The starting design is a 120-residue nanobody that lies across a mostly helical face of a HEPN domain-containing protein from Streptomyces, using all three CDRs and part of its framework. Every structure and outcome described here is a model's prediction, with no experiment behind it.

Target sequence: MTRWNQGRATVDALIDSGGLERAPASQQAAEAELVRARTHVGSARQLAATDPEGAYTLAYDAARRALAAVLQNQGLRATSRGGHTVIYEAVRAQLDPPLGSMLRPFNRMRARRNEVE

Starting nanobody: QVQLQESGGGLVQAGGSLRLSCAASGSIGSILAMGWYRQAPGKEREFVAGILLHILTDYADSVKGRFTISRDNDTVYLQMNSLKPEDTAVYYCAALRLLPPSEGESHAYWGQGTQVTVSS

In silico complex, binder last:
């Protein structure tokens, strides 16, 4: 089972609040999700000029799957209560400082998606 | 066990351009994101640009419109146009891996840095 050093207090708090839960860790499943995410990115690139809203949907889903895969490798997953916000917060806490900024595109897309809905 | 090697730094006059490259090697199959940070003397390392999943880009406000990040396979590039003396810094490549190879290992990897100096 993969252990994390940075962000453990945040991850533990998310588990305690019911936003995140423990699940069987699987490096193989996490890697498969990353492959699927990259496939969706390729599709999004193909659509960008002709169907920008479809491309947005695929890119957002790809990013969500990739971040969820980080957690899956750690034996964690977001609950329905936690949703996409918890996925972002749990991964960001493990990287920031200083690398949380590399995840800003996902959070920006998440916020835009929630605003429209 | 990811190694990042930057290249393309140097001395350039204000208004000029440089293109930085960063090649990743080693256990690279799970690289989720790559990007650039910079550190000027006496300042904290700051985010410059990042690319998530080869397509989702973002930029610091101070470089937006002047810098362009791109990625081809496991090499990331930073095209820097309209350079200003304020852009003088050591530029560091960073990579985020999905799956660290061992317990306790960071998801994040850094290059050694490349100096960019912009003269007036």
């Amino acid at each position: 089972m993969t252990r994390w050093n940075q962000g453990r207090a945040t991850v533990d708090a998310l588990i305690d609040s019911g936003g995140l839960e423990r699940a069987p860790a699987s490096q193989q499943a996490a890697e498969a999700e990353l492959v699927r995410a990259r496939t969706h990115v390729g599709s999004a690139r193909q659509l960008a000029a002709t169907d920008p809203e479809g491309a947005y949907t695929l890119a957002y889903d790809a990013a969500r799957r990739a971040l969820a895969a980080v957690l899956q490798n750690q034996g964690l997953r977001a609950t329905s209560r936690g949703g996409h916000t918890v996925i972002y917060e749990a991964v960001r806490a493990q990287l920031d400082p200083p690398l949380g900024s590399m995840l800003r595109p996902f959070n920006r897309m998440r916020a835009r998606r929630n605003e429209v809905e | 066990q990811v190694q990042l090697q930057e290249s393309g730094g140097g001395l350039v006059q204000a208004g000029g351009s440089l293109r930085l490259s960063c090649a990743a090697s080693g256990s690279i199959g799970s690289i989720l994101a790559m990007g650039w940070y910079r550190q000027a003397p006496g300042k904290e390392r700051e985010f410059v640009a990042g690319i998530l999943l080869h397509i989702l880009t973002d930029y610091a406000d101070s470089v937006k419109g002047r810098f362009t990040i791109s990625r081809d396979n496991d090499t990331v590039y930073l095209q820097m146009n309209s350079l200003k003396p304020e852009d003088t810094a050591v530029y560091y490549c960073a990579a985020l891996r999905l799956l660290p190879p061992s317990e306790g290992e960071s998801h994040a990897y850094w290059g050694q840095g490349t100096q960019v100096t912009v003269s007036s």

Numbering is sequential along each chain. The binder's framework residues Y37, F47 and W110, along with L96 of CDR3, cover a patch around target L95, P98, L99 and M102. In CDR2, binder L53 rests on target V41, A62, A63 and A66, while binder D58 forms salt bridges with target R104 and R108. The CDR1 backbone hydrogen-bonds to target R38, and CDR3 extends to target L34, V70 and R3. This design is the current lead until a variant outranks it.

The first variant combines D58S, L99Y and G104P. Binder D58 holds its salt bridges, while in CDR3, L99 touches target E31 and G104 grazes target R3. The ranking is essentially unchanged. S58 hydrogen-bonds to the backbone of target S101, the Y99 backbone bonds to target N73, and P104 only skims the target's N-terminus. The new bonds may offset the lost salt bridges.

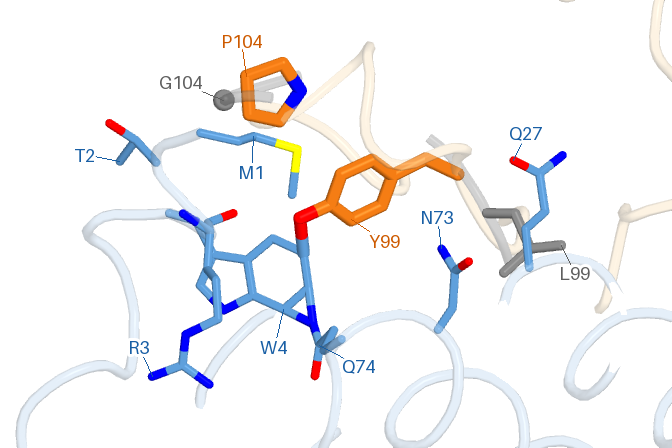
L99Y and G104P near target R3, Q27 and N73, with old side chains in gray, new ones in orange and target residues in blue. The close-ups each come from a single predicted structure, whose polar contacts are dashed; a bond that most other predictions lack is treated as absent in the text.

Next come G29I and I31L in CDR1, with E103L in CDR3. The G29 backbone bonds to target R38, I31 has no stable partner, and E103 pairs with target R3. Predicted affinity stays about level. I29 adds contact with target V35, the L31 backbone and binder H54 bond to target R38, and binder L103 touches target T2. Either these gains balance the missing salt bridge or that bridge matters little.

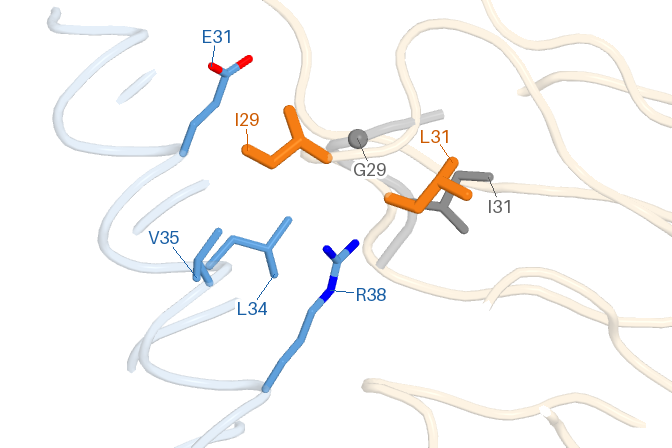
G29I and I31L beside target E31, L34, V35 and R38.

I31L is then made alone, replacing an isoleucine with no lasting hold on the target. This variant ranks alongside the current lead. The leucine merely brushes target R38, so its earlier backbone bond probably depends on the accompanying changes.

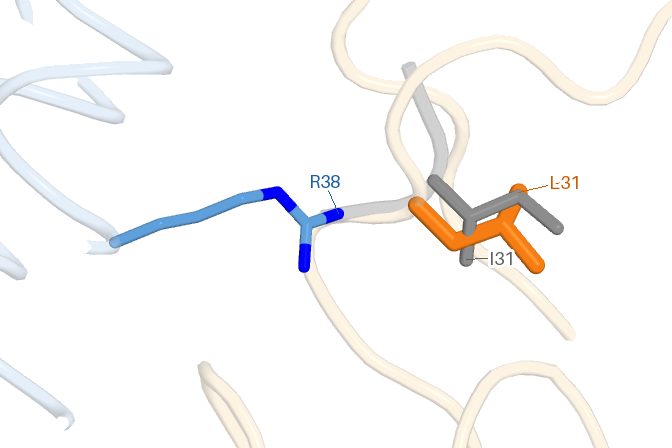
I31L next to target R38.

H107Q replaces a CDR3 histidine that hydrogen-bonds to target Q74 and leans on target L95. No real shift in affinity is expected. Glutamine makes only light contact with target V70 and Q74, which suggests that the histidine's interactions are dispensable.

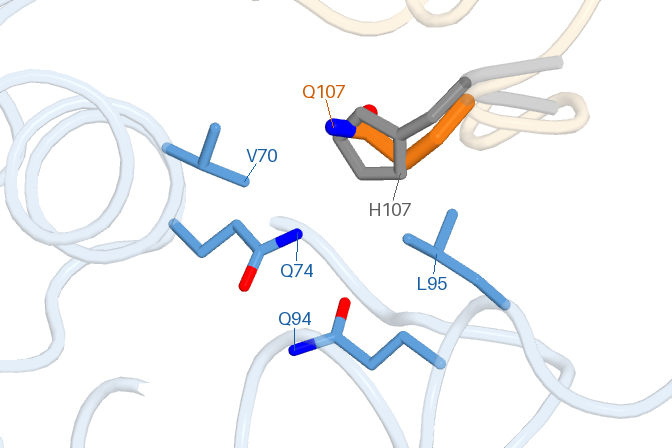
H107Q with target V70, Q74, Q94 and L95.

In CDR2, L52W enlarges a residue in loose contact with target A63, M102, L103 and F106. The change is expected to reduce affinity. Tryptophan presses against target A63, L67 and F106, but binder F47, L56 and L96 lose contact with target R104, P105 and L99, respectively. The large ring likely acts as a wedge, gaining local contact while disturbing the surrounding fit.

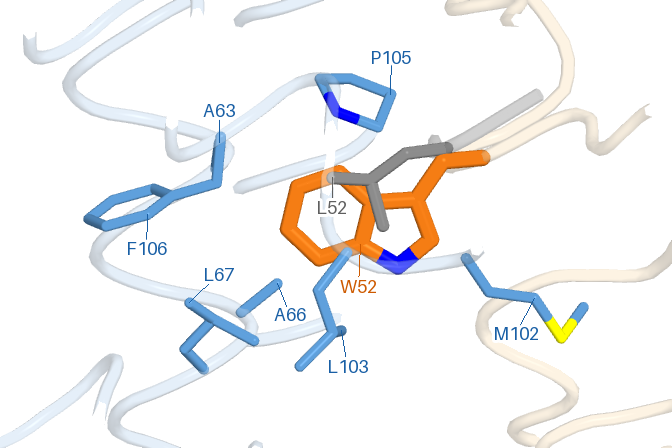
L52W among target A63, L67, M102 and F106.

Y59W alters a CDR2 residue whose backbone hydrogen-bonds to target R104. The variant ranks about where the current lead does. The bond survives, as is reasonable for one that does not involve the side chain. Binder L96 slips away from target L99 and M102 at no evident cost.

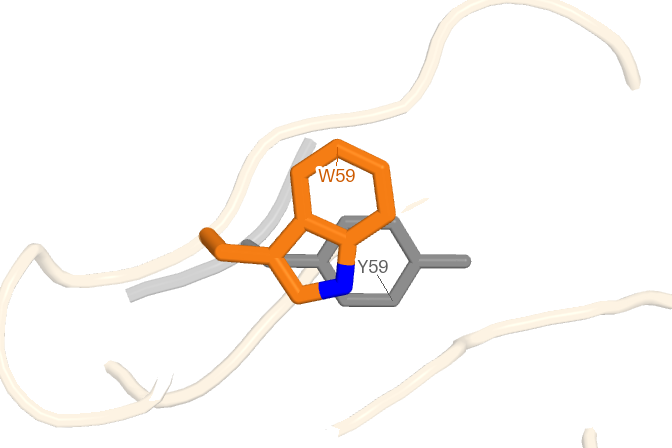
Y59W, with no target residue near enough to be drawn.

P100T removes a CDR3 proline that just reaches target T2 and N73. Expected affinity holds steady. Threonine keeps only a glancing contact with N73, so this peripheral position seems not to need proline's rigidity.

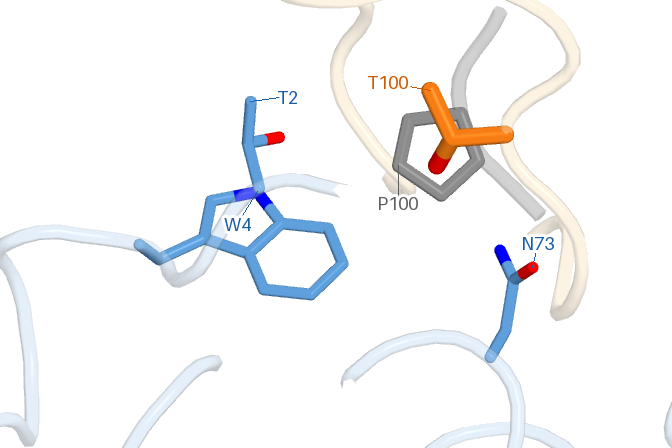
P100T near target T2, W4 and N73.

Further along CDR3, G104E puts an acid where glycine grazes target R3. The result ranks neither higher nor lower. Glutamate finds no stable partner, a reminder that an opposite charge nearby does not guarantee a salt bridge.

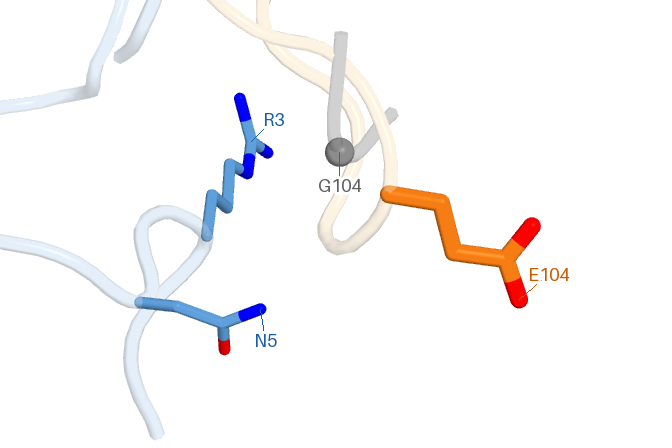
G104E with target R3 and N5.

L96M changes the leucine seated against target L95, L99 and M102. Predicted affinity is much the same. Methionine keeps target L95 and trades the others for target L103, while binder F47 loses target M102. A flexible, nonpolar chain can apparently find an equivalent fit in this greasy patch.

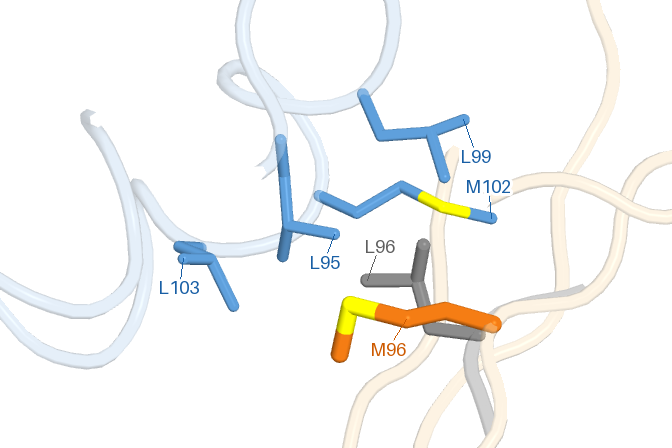
L96M against target L95, L99, M102 and L103.

I55D, D58F and L99T are made together. Binder I55 touches target V41, A44 and R45, D58 pairs with target R104 and R108, and binder L99 meets target E31. The ranking hardly moves. D55 retains only V41, T99 sits loosely, and F58 lies against target R104, P105 and R108. Aromatic rings can interact well with arginine, which may make up for the salt bridges, though contacts also shift elsewhere.

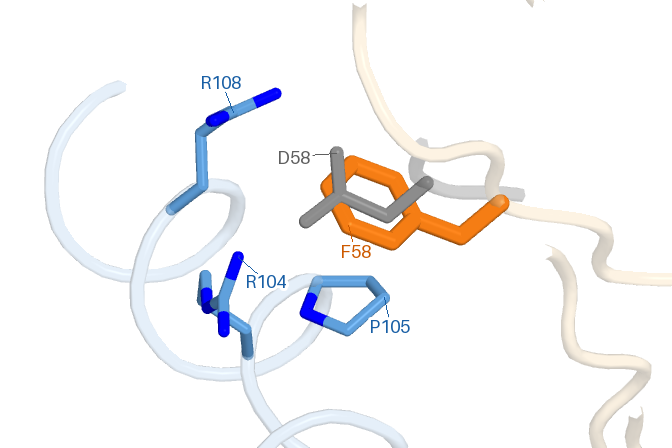
D58F beside target R104, P105 and R108.

Another variant carries I55P, T57V and L98G. I55 lies along the target helix bearing V41, the T57 backbone bonds to target R108, and L98 of CDR3 covers target L34, A69 and V70. Affinity is expected to stay similar. V57 preserves the backbone bond, while P55 and G98 almost lose touch with the target. Binder L52 gains target L103, but the simplest reading is that neither large side chain is essential.

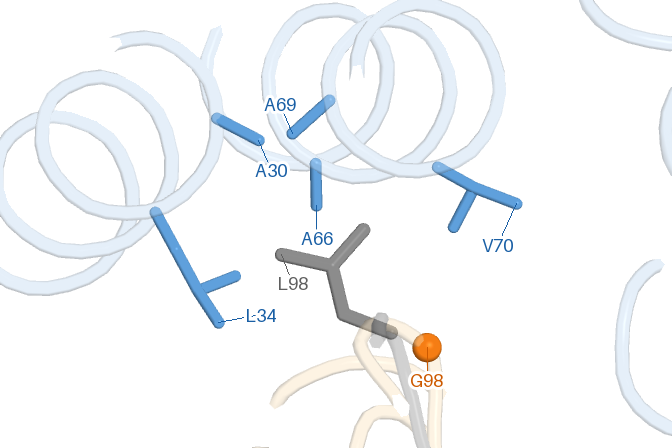
L98G near target L34, A69 and V70.

L32F in CDR1 arrives with A94S and L96I. Beforehand, L32 touches target A66, A94 skims target L99 and M102, and L96 occupies its hydrophobic patch. This variant ranks level with the current lead. F32 spreads over target A63, A66, L67 and L103, while S94 and I96 keep their predecessors' partners. The contacts do not explain why the added coverage brings no gain.

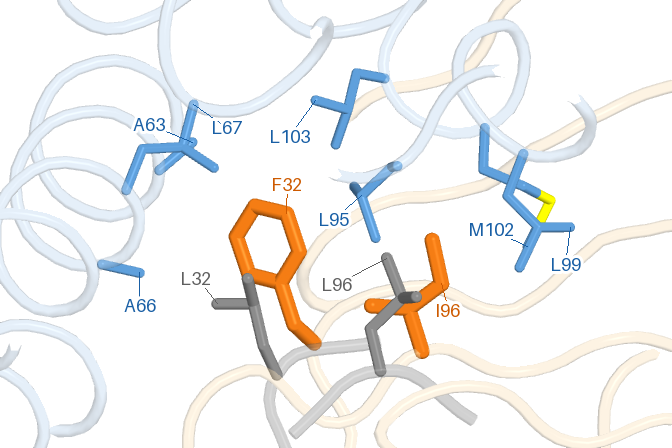
L96I and L32F with target A63, A66, L67, L95, L99 and M102.

L96W, L98I and E103S all fall in CDR3, at residues that engage the target's L95 patch, its L34, A69 and V70 surface, and its R3, respectively. Modelled affinity is little changed. W96 reaches target L67, V70, V91, L95 and L103, I98 keeps target L34 and V70, and S103 lets go. Binder Y37 and F47 both lose target M102, so the tryptophan's reach may come at the framework's expense.

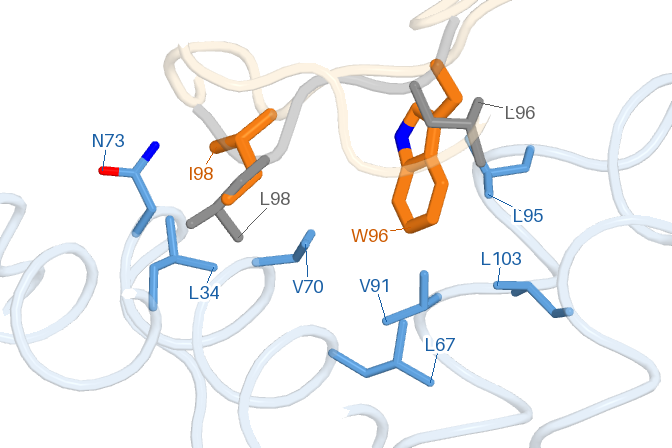
L96W and L98I among target L34, L67, V70, V91 and L95.

L98A, made alone, shortens the leucine covering target L34, A69 and V70. It is expected to enhance affinity, and the variant becomes the current lead. Alanine retains only L34, but the neighbouring binder L99 now lies against target A30, E31, L34 and N73. A smaller side chain may let the loop settle more closely. Glycine brought no gain here, but its companion changes or its flexibility could have masked one.

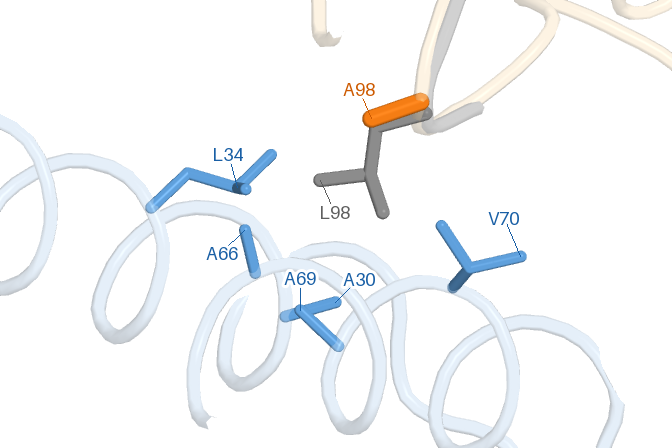
L98A beside target A30, L34, A69 and V70.

On that background come A33M, I55L and L56N. Binder A33 touches target M102, I55 touches target V41, and L56 rests on target P105 and M109. The variant ranks far lower and is dropped. M33 extends to target L103, L55 shifts to target A59, and N56 keeps only M109. Binder Y37 and L96 also lose nonpolar contacts around target P98, L99 and M102. Crowding by methionine and a polar amide on a nonpolar surface are both plausible causes, though neither is isolated.

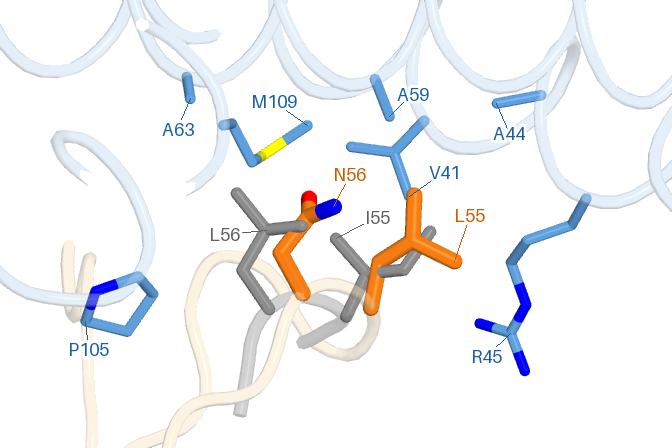
L56N and I55L with target V41, A59, P105 and M109.

L32I, H54E and L99I span the three CDRs. In the current lead, L32 only brushes the target around A66, the H54 backbone bonds to target R45, and binder L99 touches target A30, E31, L34 and N73. The combination ranks higher and is carried forward. I32 settles on A66, I99 adds target Q27, and E54 keeps the backbone bond while forming a salt bridge with target R38, which also bonds to the backbone of binder I31. Charge pairing and a closer fit may both contribute.

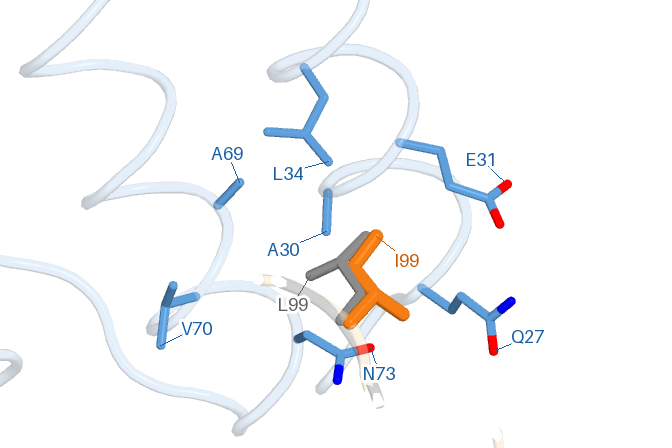
L99I against target Q27, A30, E31, L34 and N73.

L96E swaps in glutamate for the leucine on target L95, L99 and M102. This is expected to reduce affinity, so the current lead stands. E96 still touches target L99 and M102 but loses L95. Since variants with methionine, isoleucine or tryptophan here hold their rank, the likely penalty is burying a charge without a partner.

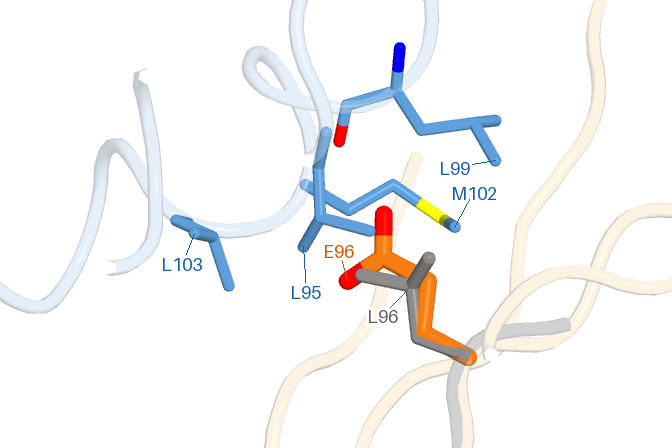
L96E among target L95, L99, M102 and L103.

I28T and G29S in CDR1 are paired with L96I. I28 has no stable contact, G29 now only grazes target R38, and L96 sits on target L95, L99 and M102. Ranking higher, this variant takes over as the current lead. T28 stays free, the S29 backbone bonds to R38, and I96 keeps the same partners, while target M102 regains binder F47 and loses binder A33. L96I appeared earlier in a neutral combination, which hints at a role for CDR1, but no single change can be credited.

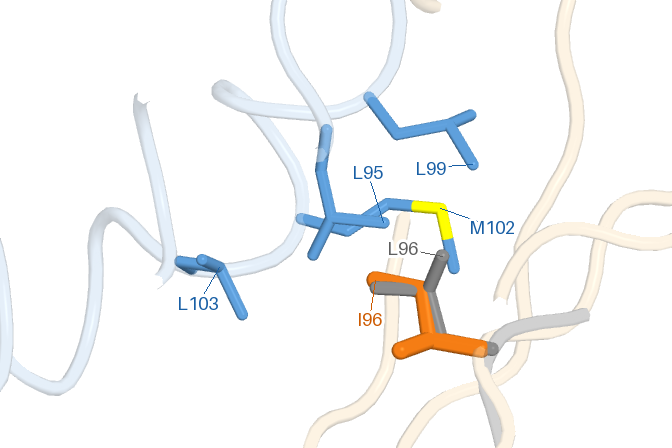
L96I with target L95, L99, M102 and L103.

That variant is the best design overall. It carries I28T, G29S, L32I, H54E, L96I, L98A and L99I, ranks far higher than the start, and has a confidently predicted interface.

Final nanobody: QVQLQESGGGLVQAGGSLRLSCAASGSTSSIIAMGWYRQAPGKEREFVAGILLEILTDYADSVKGRFTISRDNDTVYLQMNSLKPEDTAVYYCAAIRAIPPSEGESHAYWGQGTQVTVSS

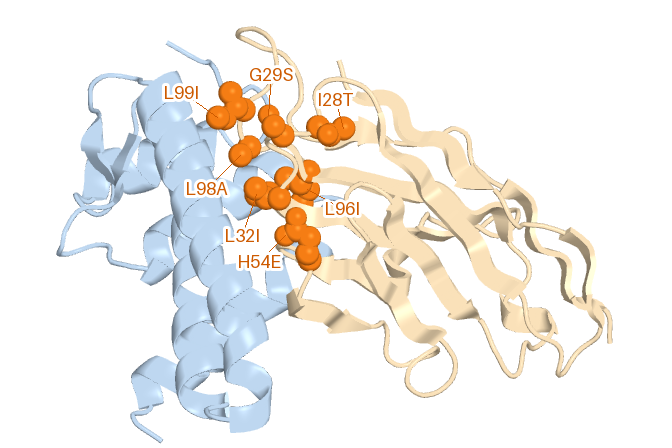
The final complex, with the target in pale blue, the binder in pale orange and side chains that differ from the start as orange spheres.

The predictions favor a binder that covers this target's hydrophobic surface with side chains of well-matched size. Framework Y37, F47 and W110, which were never varied, join a nonpolar residue at position 96 over the target's L95 to M102 stretch. Binder I32 and L53 cover the area around target A66, and binder L56 covers target P105 and M109. In CDR3, the favored arrangement is a small alanine at 98 beside an aliphatic residue at 99 that lies along target Q27 to L34.

The target's arginines supply the main polar contacts. R38 and R45 bond to the binder backbone at 29 and 54, and R104 and R108 pair with binder D58, although serine and phenylalanine are tolerated there in combinations. An acid at binder 54 is compatible, but its salt bridge does not persist in the final model. Binder positions 31, 59, 100, 104 and 107 appear tolerant of the changes tried.

The predictions argue against tryptophan at binder 52, a buried acid at 96, and the combination of A33M, I55L and L56N. More broadly, they do not reward added bulk for its own sake, and they favor side chains that leave their neighbours well seated.